Scientist: The target is the CRISPR-associated protein Cas2 from Campylobacterales: MENIELVVILDVENLKDKEKFEKHLKKEGFNIVPEEEFVYTGISSTTTFSTKAYILEVFKKGLQKTEFDSCNMVFLLNETPYPPYIYDKTTNDFEEVK

The starting nanobody, numbered sequentially along its chain, is: EVQLVESGGGLVQPGRSLTLSCAASGFTVISYRMGWYRQAPGKQRELVAAILAVRPRYADSVKGRFTISRDNAKNSIYLQMNSLRPEDTALYYCARTLSSGSSSPNAVWGQGTQVTVSS

Computed backbone of the complex, before any changes:
Amino acid sequence: MENIELVVILDVENLKDKEKFEKHLKKEGFNIVPEEEFVYTGISSTTTFSTKAYILEVFKKGLQKTEFDSCNMVFLLNETPYPPYIYDKTTNDFEEVK
Amino acid sequence: EVQLVESGGGLVQPGRSLTLSCAASGFTVISYRMGWYRQAPGKQRELVAAILAVRPRYADSVKGRFTISRDNAKNSIYLQMNSLRPEDTALYYCARTLSSGSSSPNAVWGQGTQVTVSS
Repeated sequence: MENIELVVILDVENLKDKEKFEKHLKKEGFNIVPEEEFVYTGISSTTTFSTKAYILEVFKKGLQKTEFDSCNMVFLLNETPYPPYIYDKTTNDFEEVK
Repeated sequence: EVQLVESGGGLVQPGRSLTLSCAASGFTVISYRMGWYRQAPGKQRELVAAILAVRPRYADSVKGRFTISRDNAKNSIYLQMNSLRPEDTALYYCARTLSSGSSSPNAVWGQGTQVTVSS
């Protein structure tokens, strides 16, 4: 089974408790990229479909543990880019930018 | 394979406008943080403007004068520079970065295009 290498890049405004957010991400298997702000990596051993769903759920739950004003997210699976996402505060979920 | 090519630099008088262009190949600009950086002689490279998803960000020194934009169909980003000042003189770089830091070790840089603002 080949692993999927993940890179997740966030543009987040006014995240009140970054430590709590990042503690959640580390618990879920994401690593902080040294000397980059809001850039995370991980490894997945499942399908690209399941990996994408996992990223969206983990980052949503992490953000919901704290206060923040806005968040945009992009990610790559094995260097393959996916459409960006915007956190929609009215639905409390990430929405794909089309 | 991954390539960024800047164009549109030149010599202009103060108060005039220029538009910089950056064509990307080997990757899709919508999926990354894209930005414009500049480096004046004897200074460190500094962020000018960046865009991730739909949100632009600007250095304080250029807010209200410069506008970053992205054309996904052309896989390109642009920098509209209005009300140019002599202190805007610099080599301007297009970059694909992970964060907004000018020292990002994972950044991909273009060759740069010179902007000179002089009367």

Colleague: Every structure and binding effect here is a model's prediction, with nothing measured.

Scientist: What do T28V and Y32K do in the binder's CDR1 loop?

Colleague: They are predicted to impair binding. One removes a hydroxyl and the other trades an aromatic ring for a positive charge, but neither the start nor the mutant is placed reliably on Cas2, so contacts cannot explain why. The start remains the working design.

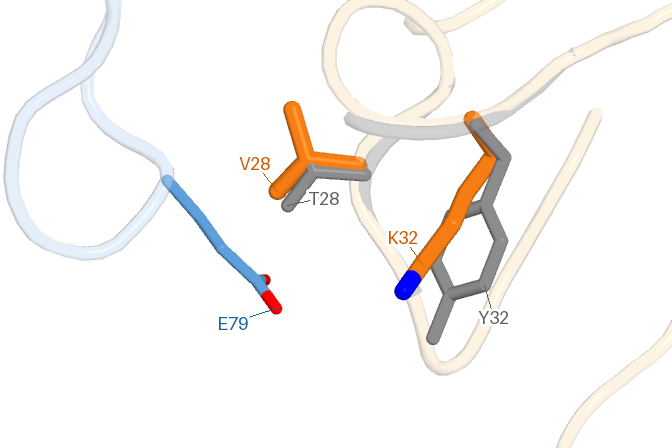
Y32K and T28V are overlaid near target E79, with old side chains gray, new ones orange and target residues blue. Dashes in these pictures mark polar contacts in a single prediction; some don't hold up in repeat predictions, and the text doesn't count them.

Scientist: How about R55Y and R57M in CDR2?

Colleague: That mutant ranks lower. Two positive charges give way to an aromatic ring and a flexible hydrophobic chain, again with no trustworthy pose to interpret.

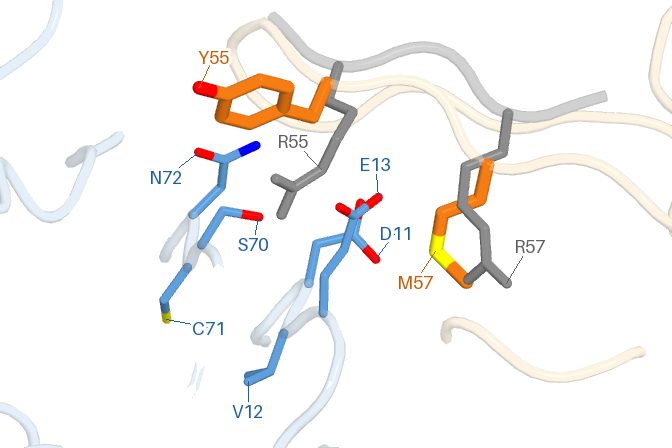
R55Y and R57M appear with target D11, E13, S70 and N72.

Scientist: And S102Y with S104T, in CDR3?

Colleague: Predicted binding is about the same. Both side chains grow while keeping a hydroxyl, and the binder's placement stays uncertain.

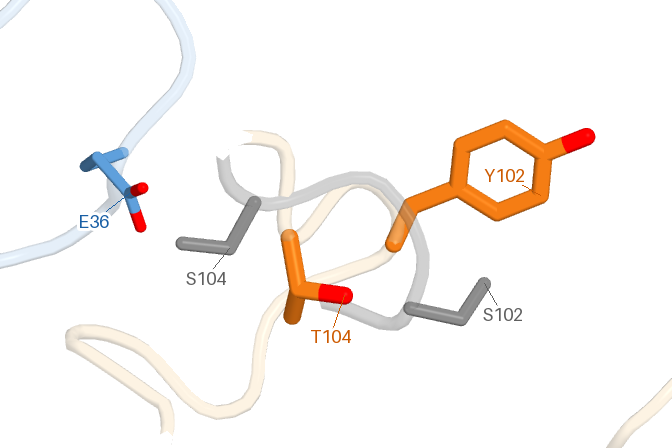
S102Y and S104T are shown with target E36.

Scientist: What about A53V in CDR2 with P105R in CDR3?

Colleague: This mutant is less likely to bind, by the model. It adds bulk at 53 and replaces a rigid proline with a long, charged residue, but no dependable structure shows which matters.

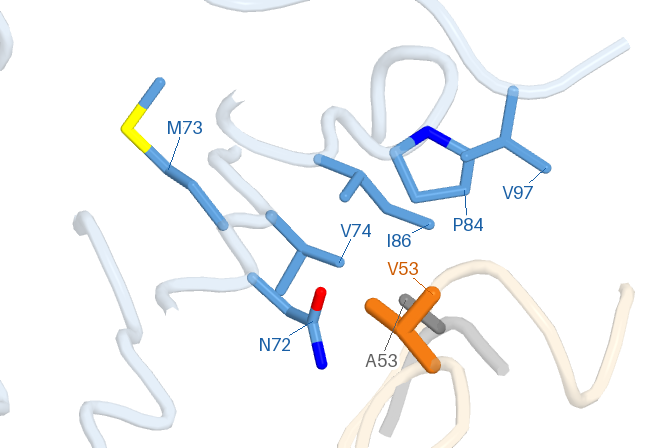
A53V is drawn among target N72, V74, P84 and I86.

Scientist: What does S31A do alone in CDR1?

Colleague: The ranking hardly moves. The hydroxyl seems dispensable here, although the pose is still unresolved. The working design is still the start.

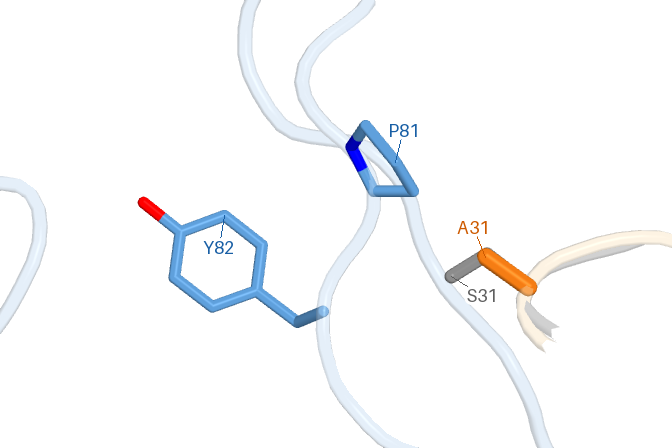
S31A appears beside target P81 and Y82.

Scientist: How do V54T in CDR2 and S100D in CDR3 fare?

Colleague: They are predicted to improve binding, and both enter the working design. The binder now has a well-defined pose, with T54 against target I86 and V97, while its D100 makes no lasting contact. Threonine keeps valine's branched shape but brings a hydroxyl, which may suit a partly exposed site. Neither swap can take the credit alone.

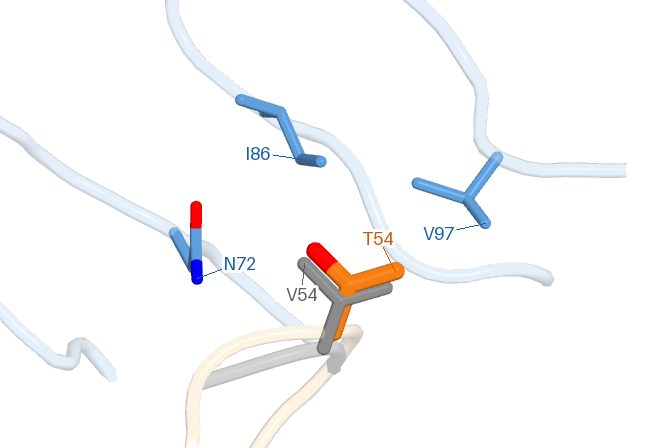
V54T is shown with target N72, I86 and V97.

Scientist: On that background, what about R55H in CDR2 and S104N in CDR3?

Colleague: Predicted binding is essentially unchanged, so neither is kept. Binder R55 forms a salt bridge with target D11 and hydrogen bonds with S70 and N72, whereas histidine simply rests against target E13. Asparagine at 104 loses serine's hydrogen bond to target E36, and binder L52 gains contact with target N72. The lost bonds may be worth little, or the new contacts may offset them.

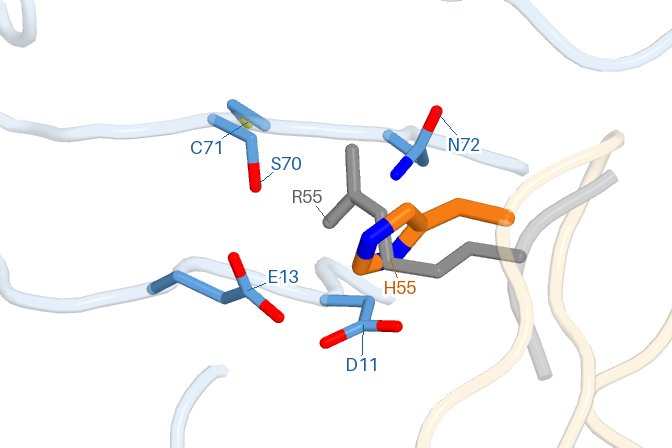
R55H is drawn with target D11, E13, S70 and N72.

Scientist: What happens with I30W in CDR1 and S99K in CDR3?

Colleague: Predicted binding is weaker. In the working design, I30 touches target P84, while S99 hydrogen-bonds to target E36 and lies against E37. Lysine might seem suited to those acids, yet the mutant has no reliable placement. Either larger side chain could be hard to accommodate.

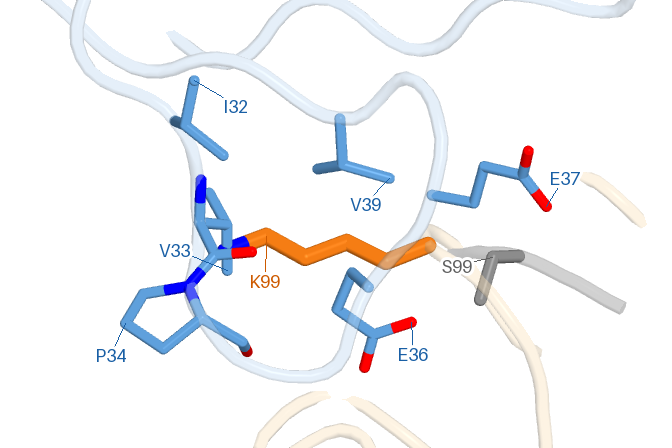
S99K is overlaid on the working design's pose near target V33, E36, E37 and V39.

Scientist: And T54V in CDR2 with L98T in CDR3?

Colleague: That ranks far lower, and the pose becomes uncertain. Binder T54 normally meets target I86 and V97, and binder L98 nestles against target I9, E36 and V39. A short, polar threonine probably covers that largely hydrophobic patch poorly, though the return to valine may contribute.

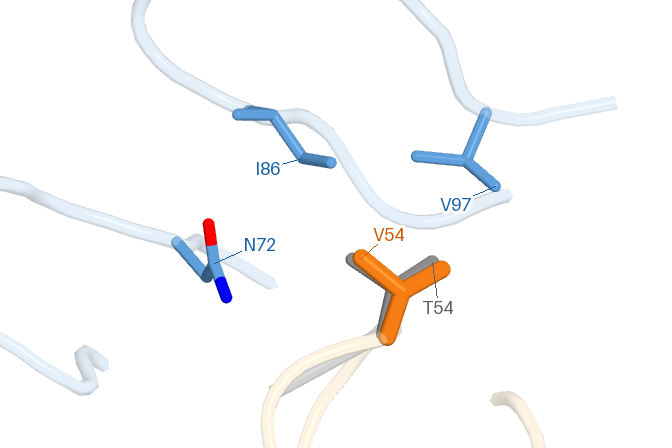
T54V is overlaid on the working design's pose beside target N72, I86 and V97.

Scientist: What if T54V comes with S31I in CDR1 instead?

Colleague: The model makes binding less likely and cannot settle on a pose. Isoleucine adds bulk where binder S31 touches target P81. Both mutants that restore valine rank lower, which suggests the hydroxyl at 54 is useful, but each carries another swap.

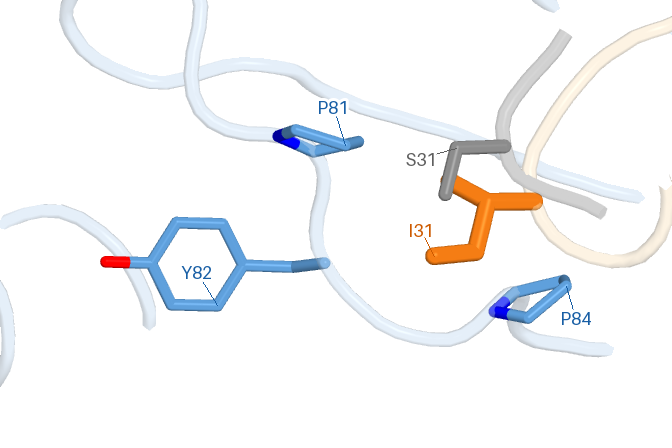
S31I appears with target P81, Y82 and P84.

Scientist: What do S99Y and G101R do in CDR3?

Colleague: Predicted binding is stronger, and both join the working design. Tyrosine gives up serine's hydrogen bonds to target E36 and lies across V33, E36 and V39. Where glycine has no stable contact, binder R101 forms a salt bridge and a backbone hydrogen bond with target E36, and also bonds to the backbone of target P34. A ring over valines and a positive charge beside an acid are both plausible gains.

The pose also shifts. Binder Y32, R33 and L52 gain contacts with target P81, I9 and N72, respectively, while binder L52, R57 and L98 lose those with target D11, E13 and E36. The benefit therefore cannot be traced to one interaction.

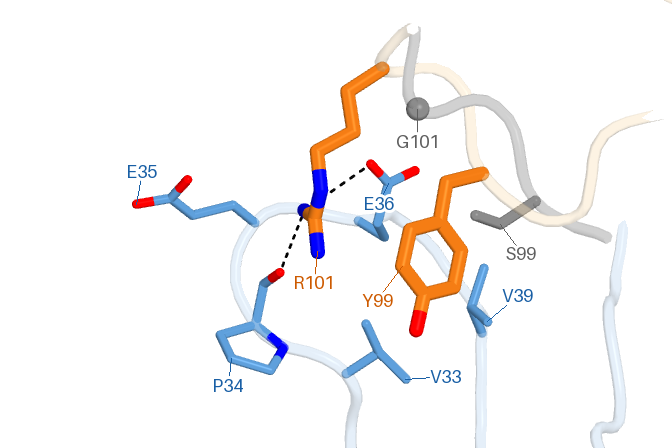
S99Y and G101R are overlaid with the old binder near target V33, P34, E36 and V39.

Scientist: How about A53H and T54Q in CDR2?

Colleague: They are predicted to impair binding severely. Binder A53 fits against target N72 and P84, and binder T54 against target I86. With both enlarged, no convincing pose remains, suggesting that this part of the loop has little spare room.

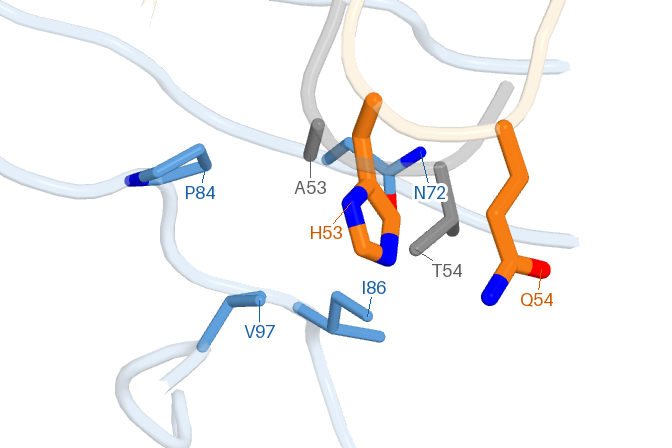
A53H and T54Q are shown with target N72, P84, I86 and V97.

Scientist: What does R55Q do by itself in CDR2?

Colleague: It ranks far higher and is carried into the working design. Arginine here makes salt bridges with target D11 and E13, plus hydrogen bonds to S70 and the D11 backbone. Glutamine instead lies against target D11 and N72 and hydrogen-bonds to E13, while binder L52 gains contact with target L10.

A shorter, neutral amide may fit better and cost less to strip of water. Losing the charge may not be enough, since the histidine and tyrosine mutants bring no gain, although they have other swaps and different backgrounds.

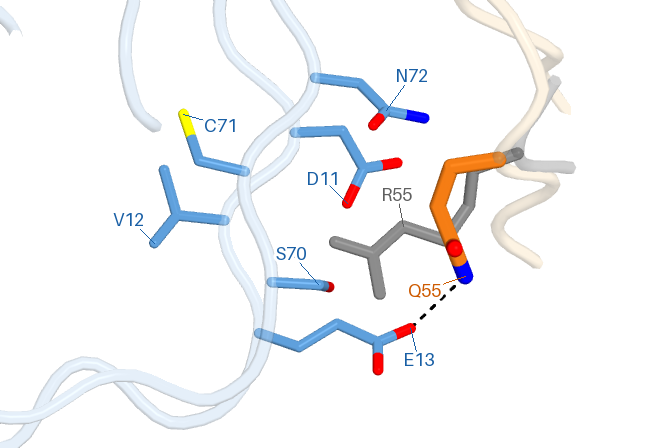
R55Q is drawn among target D11, E13, S70 and N72.

Scientist: And Y32W in CDR1?

Colleague: Binding is much less likely, by the model. Binder Y32 sits against target L76 and P81, and with tryptophan the placement becomes unreliable. Being aromatic is apparently insufficient: the larger ring system may not fit, or the hydroxyl may matter.

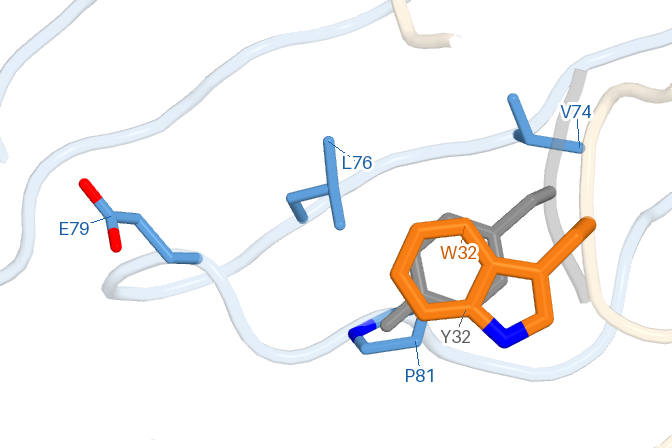
Y32W appears with target V74, L76, E79 and P81.

Scientist: What about S31N and R33E in the same loop?

Colleague: Predicted binding is far weaker, with no clear pose. Binder S31 touches target P81, and binder R33 leans on target I9. Glutamate shortens that side chain and brings negative charge toward an acid-rich face, a plausible penalty, though asparagine could also crowd the proline.

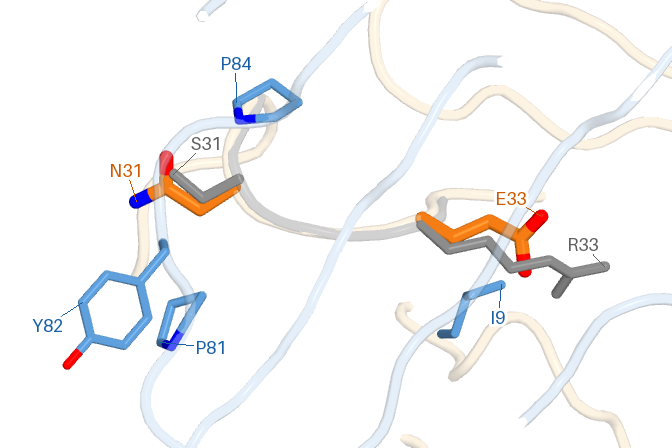
S31N and R33E are overlaid on the working design's pose near target I9, P81, Y82 and P84.

Scientist: How do L98K and Y99N fare in CDR3?

Colleague: The mutant ranks far lower and cannot be placed with confidence. Binder L98 covers target I9, while binder Y99 spans target V33, E36 and V39. A charged chain and a small amide probably make poor substitutes on this mostly hydrophobic surface.

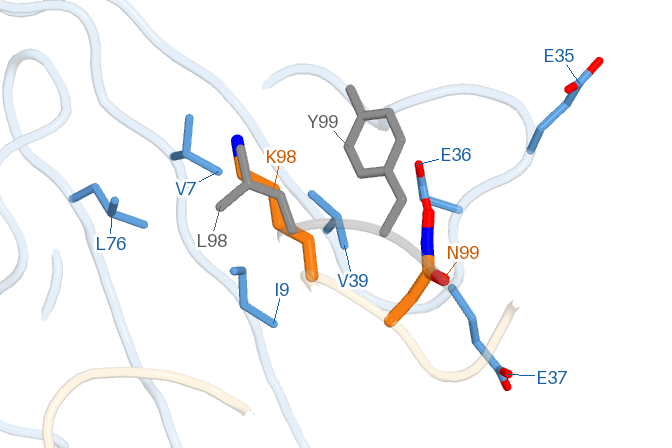
L98K and Y99N are shown with target V7, I9, E36 and V39.

Scientist: Which design is best overall?

Colleague: The one carrying V54T, R55Q, S99Y, S100D and G101R ranks far above the start and has a confidently predicted interface: EVQLVESGGGLVQPGRSLTLSCAASGFTVISYRMGWYRQAPGKQRELVAAILATQPRYADSVKGRFTISRDNAKNSIYLQMNSLRPEDTALYYCARTLYDRSSSPNAVWGQGTQVTVSS

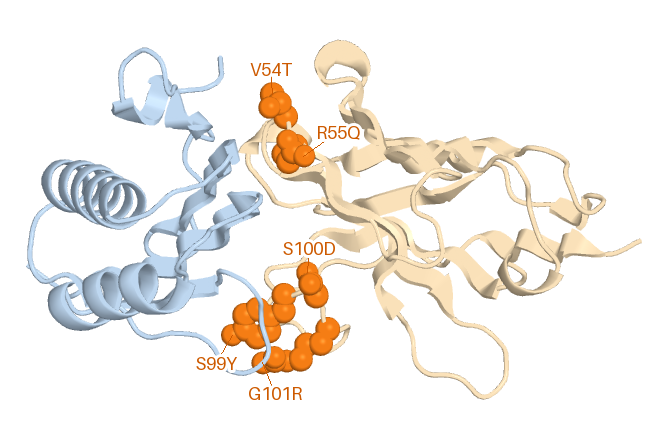
The whole complex shows Cas2 in pale blue and the binder in pale orange, with side chains changed from the start as orange spheres.

Scientist: So what does this target want from a binder?

Colleague: The predictions favor hydrophobic cover over its strands, bordered by well-fitted polar contacts. Binder L52 lies across target I9, L10, M73 and V74 and makes a backbone hydrogen bond to N72, though no swap tests it. Binder L98 and R33 also cover target I9, and tyrosines at binder 32 and 99 suit the target's L76/P81 and V33/V39 patches.

In CDR2, they favor a small residue at 53, threonine at 54, which now hydrogen-bonds to target N72, and glutamine at 55, the one gain isolated by a single swap. Binder R57 and R101 pair with target D11 and E36, and binder N106 hydrogen-bonds to target E79. Binder D100 makes a backbone hydrogen bond to target E36 but puts like charges close together, so its acid is of uncertain value.

They argue against tryptophan at binder 32 and, less firmly because the swaps come in pairs, against extra bulk at 30, 31, 53 or 54, an acid at 33, and polar replacements for L98 and Y99. Even beside the target's acids, a neutral side chain can give stronger predicted binding than a salt bridge.